Client: The site's only tyrosine sits in a loop just before a short strand of the target, UPF0355 protein SE_2351 from Staphylococcus epidermidis.

Target sequence: MAKITVVNNQDELYKVINQKKSEGYLETELAVISKSKLHLDDLHNSQISLMATSGSFSDRMSRLLTGEDGEETVLSRYDLTDNELEGYKQDILNDKMLVVANSDRSSHDEVEDNNAAYKEVDITHYAAESEGPKA

Starting minibinder: SNEIIVTITLDPDDPDLKPDEPYEVTVFLKNDKGWRVERFFMLAGETDTLIYGRKLKKLRVRLRNKKGEPVDGTVEVQ

Computed backbone of the complex, before any changes:
């Protein structure tokens, strides 16, 4: 069963993440749901999943991904009551973020699903300057 | 910093991608700690930029339509 905590800003986000880690949650058991994509170095260098309910800020995307469609798509993977779903959708639409802690479901489960369609790219050549021993 | 910049484009000419439909893009990212997931929405012909640390090794991209069904669309990664 997923445990969801609503946070209002970046400072609260990191506080809750750290609290969940101190409670024994692995980073692979944590996800952050937000309206817009998060560009936070500490999260990008973690194993925490980042899920945005919208896409780019284009006028075209705004017309096509209207209302609560993105929020419902992202939140539908959790076993939420109708009241919970509506409340969290409103939180996201009001620019709040959700920290999801779910020990029964890790981000790695989806990576190991060989039946899913996907494209794989080896990008180690793009990171050549970072390959050596640490200075 | 020494970051890796990756751009993802959904091919607008792919016959399996509808031009006015948002697609759920799941990006699986392998770094020095293991795998993590990013998920967001894109339109065909749209390009998005992902910024990662120097230790990024691999990525995998998967597409689903609004119904949650897998889509075999062409994804360009640079």
């Amino acid at each position: 069963m997923a445990k969801i905590t609503v946070v209002n800003n970046q400072d609260e986000l990191y506080k809750v993440i750290n609290q969940k880690k101190s409670e024994g949650y692995l980073e692979t058991e944590l996800a952050v749901i937000s309206k817009s994509k998060l560009h936070l170095d500490d999260l990008h260098n973690s194993q925490i999943s980042l899920m945005a309910t919208s896409g780019s800020f284009s006028d075209r995307m705004s017309r096509l991904l209207t209302g609560e469609d993105g929020e419902e798509t992202v939140l539908s993977r959790y076993d939420l009551t109708d009241n919970e779903l509506e409340g969290y959708k409103q939180d996201i639409l009001n620019d709040k973020m959700l920290v999801v802690a779910n020990s029964d479901r890790s981000s790695h489960d989806e990576v190991e699903d060989n039946n899913a369609a996907y494209k794989e790219v080896d990008i180690t050549h793009y990171a050549a300057e970072s390959e050596g021993p640490k200075a | 910093s020494n970051e890796i910049i990756v751009t993802i484009t959904l091919d607008p000419d792919d016959p399996d991608l509808k031009p006015d439909e948002p697609y759920e893009v799941t990006v699986f990212l392998k770094n020095d700690k293991g795998w993590r997931v990013e998920r967001f929405f894109m339109l065909a012909g749209e390009t998005d930029t992902l910024i990662y640390g120097r230790k990024l090794k691999k990525l995998r991209v998967r597409l689903r339509n609004k119904k949650g069904e897998p889509v075999d669309g062409t994804v360009e990664v640079q």

Consultant: Every structure and outcome here is a computed prediction, untested by experiment.

Client: Tell me whether P19K+A44V+K58R+K66P affects binding. Binder P19's backbone hydrogen-bonds to target R60, and K58, on strand 5, grazes target E120 through I123.

Consultant: It doesn't appear to in the predictions, so the start remains the incumbent. R58 forms salt bridges with target E120 and D122, but binder D20 loses one with target R60, perhaps cancelling the gain.

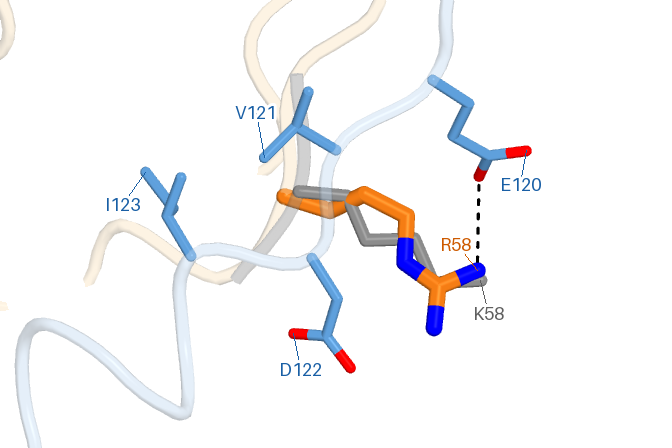
K58R beside target E120 through I123, with the old side chain gray, the new orange and target residues blue. In every panel, a dashed line is a polar contact in that particular model; the text goes by what most predictions agree on, which may be fewer bonds.

Client: Is binding impaired by P22D+V37K+L43R+G73V? Loop residues P22 and L43 rest against target L64, while V37, on strand 3, pairs with target L50 and touches S107.

Consultant: Not at all; predicted binding is enhanced, making this the incumbent. The binder shifts, its K37 keeps the backbone pairing and meets target S49, and R43 hydrogen-bonds to target S62. Polar side chains may suit these serines, though no edit is isolated.

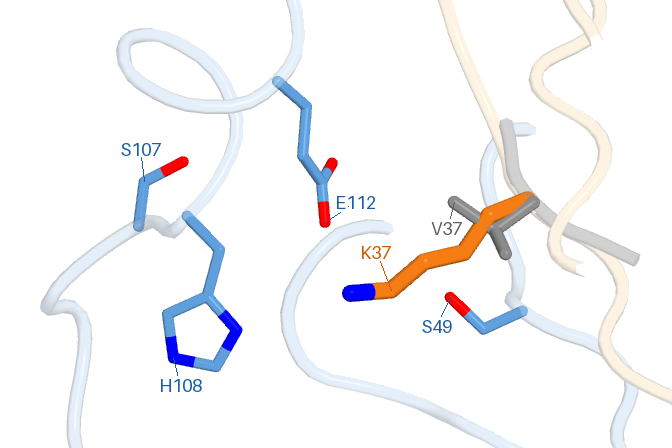
V37K with target S49, S107, H108 and E112.

Client: Does F41D+D48I+V61F+R62M improve complementarity? F41, on strand 3, lies against target T53, G70, T73 and V74. D48 bridges to target K37, V61 pairs with target K119, and R62 touches the tyrosine, Y118.

Consultant: No, predicted binding worsens greatly, and no reliable placement emerges. Putting a charge in the ring's place while removing a salt bridge is plausibly costly.

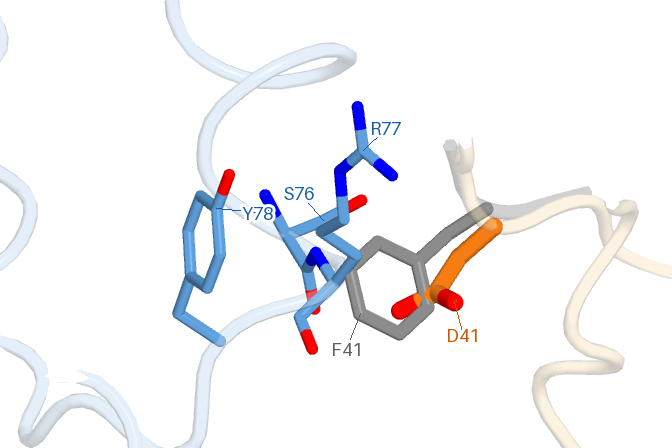
F41D near target S76, R77 and Y78, with the old binder overlaid on the new pose.

Client: Is R39L+M42Q+D72K an upgrade over the incumbent? R39, on strand 3, pairs with target L50 and A52, close to the like charge of R77. The other two make little contact.

Consultant: No, it's a predicted sideways move. L39 keeps the pairing and touches target M51, so relieving the repulsion seems insufficient in this candidate.

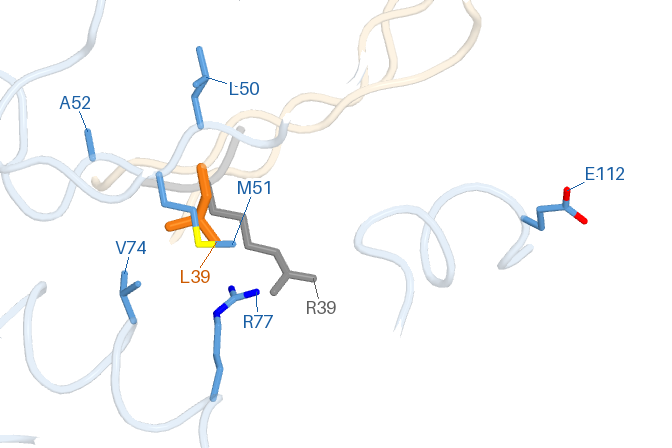
R39L with target L50, M51, A52 and R77.

Client: Tell me whether D20A+R43T+E76H affects binding. Of these, only R43 has a steady contact, its hydrogen bond to target S62.

Consultant: It seems to: modelled binding weakens. T43, perhaps too short, only brushes target S62, which now bonds to A20's backbone. Binder E24 also loses its salt bridge with target R77.

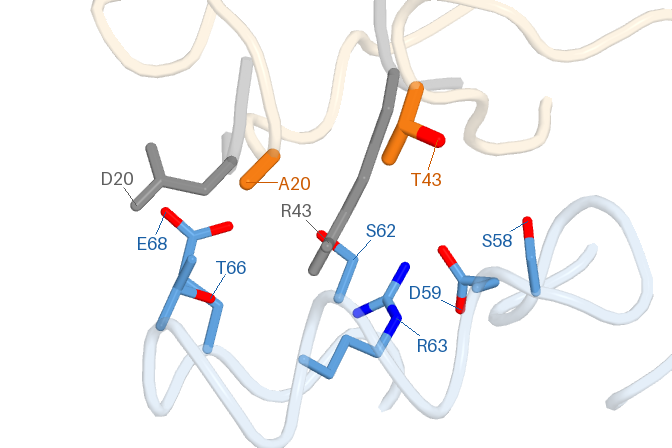
R43T and D20A with target S58, S62 and T66.

Client: Is binding impaired by R39M+R54K+L59I? R39 still sits near target R77, R54 has no lasting contact, and L59, on strand 5, pairs with target V121.

Consultant: Not at all; it's predicted to be enhanced, and this candidate becomes the incumbent. M39 nestles against target M51 and V74, and I59 against target V121 and I123. Added hydrophobic packing probably helps. Methionine reaches V74 where leucine did not, but the credit may be shared.

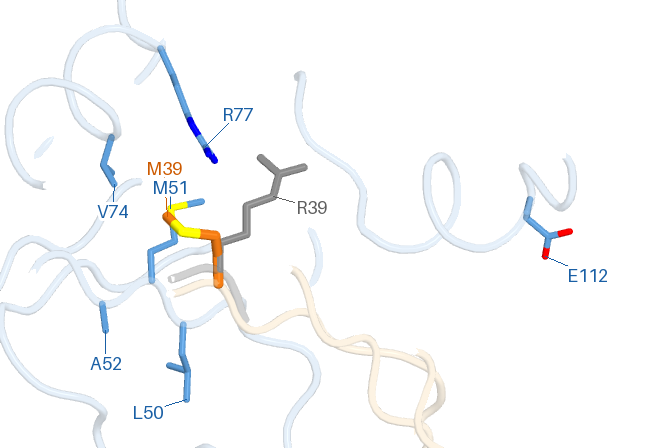
R39M with target M51, V74 and R77.

Client: Does D22I+N31S+T47S+I51T improve complementarity? D22's backbone bonds to target E68 despite their like charges, and N31, on strand 2, bonds to the target backbone at H44 and S46.

Consultant: No, computed binding is essentially unchanged. I22 touches target D69, while S31 loses both bonds. Less repulsion may offset the lost hydrogen bonding.

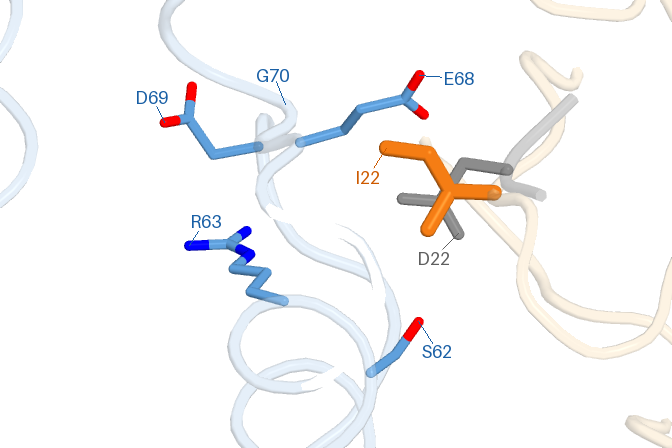
D22I with target E68, D69 and G70.

Client: Is S1V+E21Y+E24Q an upgrade? S1 has no steady partner, E21 grazes target E68, and E24, on strand 2, bridges to target R77.

Consultant: No, it's a predicted downgrade. V1 skims the target's tail and Y21 leans on target E68, but neutral Q24 cannot keep the salt bridge, which is the likeliest cost.

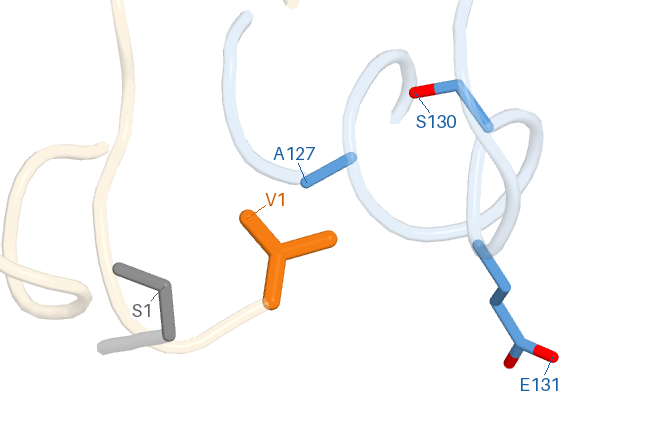
S1V near target A127, S130 and E131, with the old binder overlaid on the new pose.

Client: Tell me whether K30L+F40S+L63V affects binding. Only F40, on strand 3, steadily touches the target, at K37.

Consultant: It seems to: predicted binding weakens. S40 bonds to the backbone of target S54 and touches F57, which may not make up for a ring lying along the lysine's hydrocarbon stem.

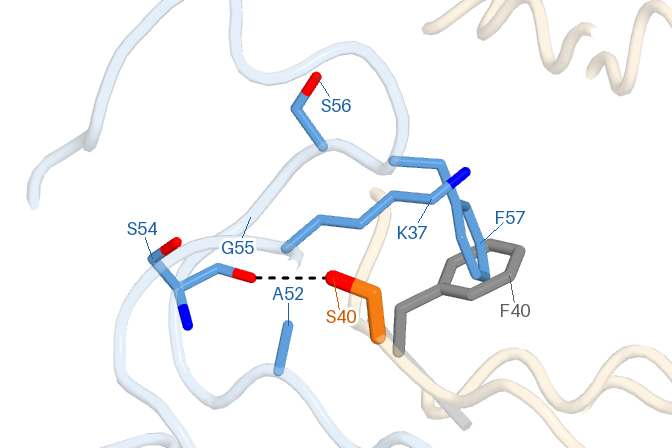
F40S with target K37, S54 and F57.

Client: Is binding impaired by K30L+L50N+L63V? Binder L50, on strand 4, also rests against target K37.

Consultant: Not at all; modelled binding is enhanced, giving a new incumbent. N50 merely grazes target K37 and H39, so the contacts don't explain the gain. The previous candidate shares the other two edits, suggesting that position 50 gives up its hydrophobic side chain more readily than position 40.

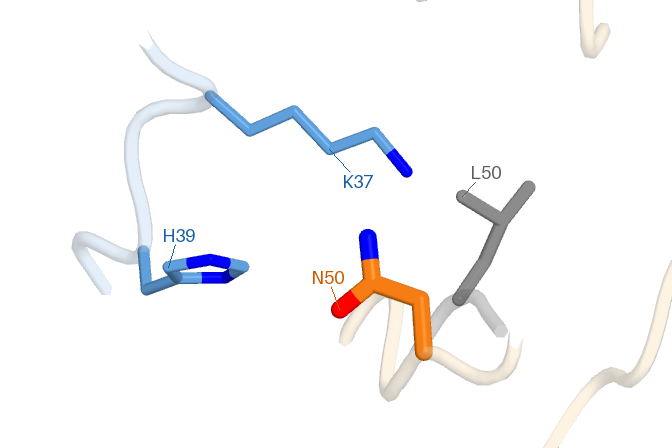
L50N with target K37 and H39.

Client: Does W35Q+M39F+R43Y improve complementarity? W35, on strand 3, contacts target Q47 and V111, M39 touches target M51 and V74, and R43 now lies against target R60.

Consultant: No, predicted binding worsens sharply. The binder shifts, Q35 meets target T28, and binder F28 leaves target E110 and V111. F39 keeps its pairing and packing, so losing the tryptophan may matter more, though that isn't isolated.

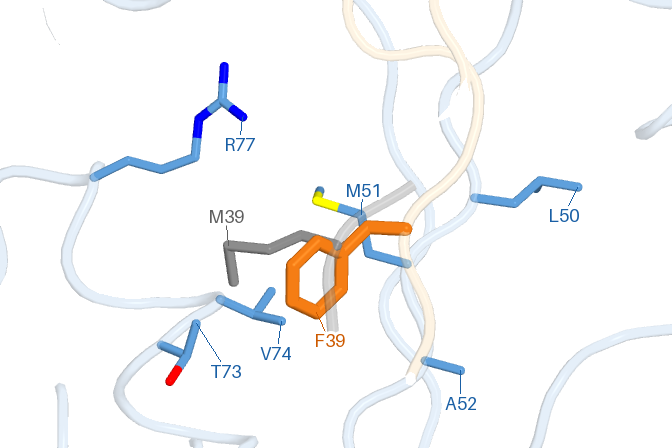
M39F with target M51, T73 and V74.

Client: Is F40D+R43W+L56W an upgrade? F40 touches target K37, R43 touches target R60, and loop residue L56 brushes target I123.

Consultant: No, it's a large predicted downgrade. In a shifted pose, D40 bridges to target R77, W43 meets target T66 and E68, and W56 meets target I123. These apparently cannot replace the packing lost from binder F40 and F28.

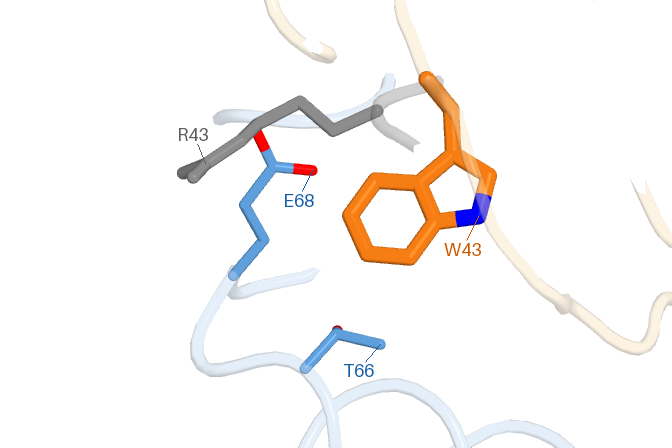
R43W near target T66 and E68, with the old binder overlaid on the new pose.

Client: Tell me whether I59F+R62K+V73D affects binding. I59 pairs with target V121, R62 now bridges to target E110, and V73 grazes target K119.

Consultant: It seems to: computed binding weakens greatly. F59 keeps the pairing and lies against target V121 and I123, but K62 trades the bridge for contact with target A116 and Y118. Binder K33 also loses its bridge to target E27. Lysine may lack arginine's reach, although the other edits could contribute.

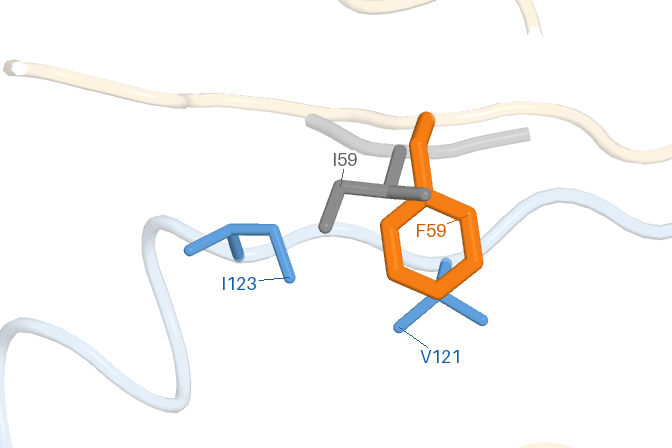
I59F with target V121 and I123.

Client: Is binding impaired by R36S+F41T+L56W+R62N? R36, on strand 3, bonds to target H44's backbone, and F41 covers the patch around target V74. L56 brushes target I123, and R62 bridges to target E110.

Consultant: Yes, severely impaired in the prediction, with no dependable pose. Shortening three interface side chains together probably removes too much support.

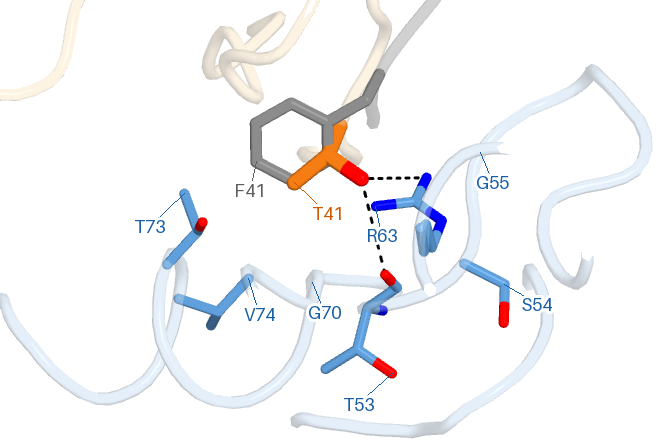
F41T with target T53, G70, T73 and V74.

Client: Which design comes out best?

Consultant: The one carrying P22D+V37K+L43R+G73V, R39M+R54K+L59I and K30L+L50N+L63V, which is predicted to bind far better than the start.

Final sequence: SNEIIVTITLDPDDPDLKPDEDYEVTVFLLNDKGWRKEMFFMRAGETDTNIYGKKLKKIRVRVRNKKGEPVDVTVEVQ

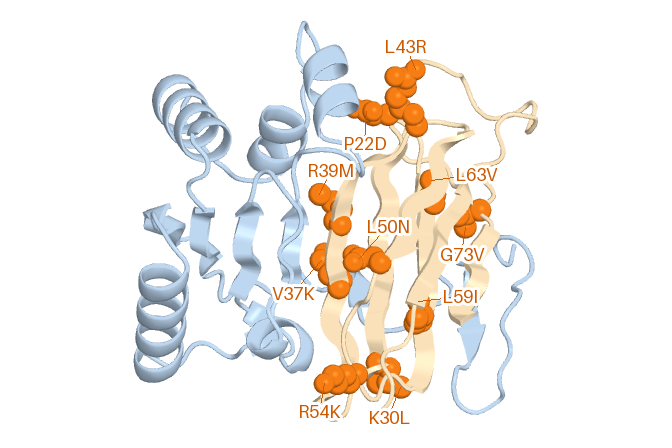
The whole final complex, with the target pale blue, the binder pale orange and side chains that differ from the start as orange spheres.

Client: What does this target want from a binder?

Consultant: The predictions favor two stretches of backbone pairing: binder strand 3 with target L50 and A52, and strand 5 with target K119, V121 and I123. Along them, they favor hydrophobic side chains of moderate size, M39 and I59. Phenylalanine at either position appears only in much poorer candidates.

They also favor keeping the binder's aromatics: F41 against target T53, G70, T73 and V74, F40 against target K37, and F28 and W35 against target V111. Around these, charges should be complementary, with binder E24 facing target R77, K33 facing target E27, D48 facing target K37, R60 facing target E120, and R62 facing target E110. Binder R36 holds the target backbone at H44, and the best design has long, basic side chains at 37 and 43.

Because the edits come in groups, single-position lessons remain inferences. Still, the predictions argue against swapping those aromatics for polar residues, breaking the salt bridges of binder E24 and R62, or assuming that a new contact means a better design.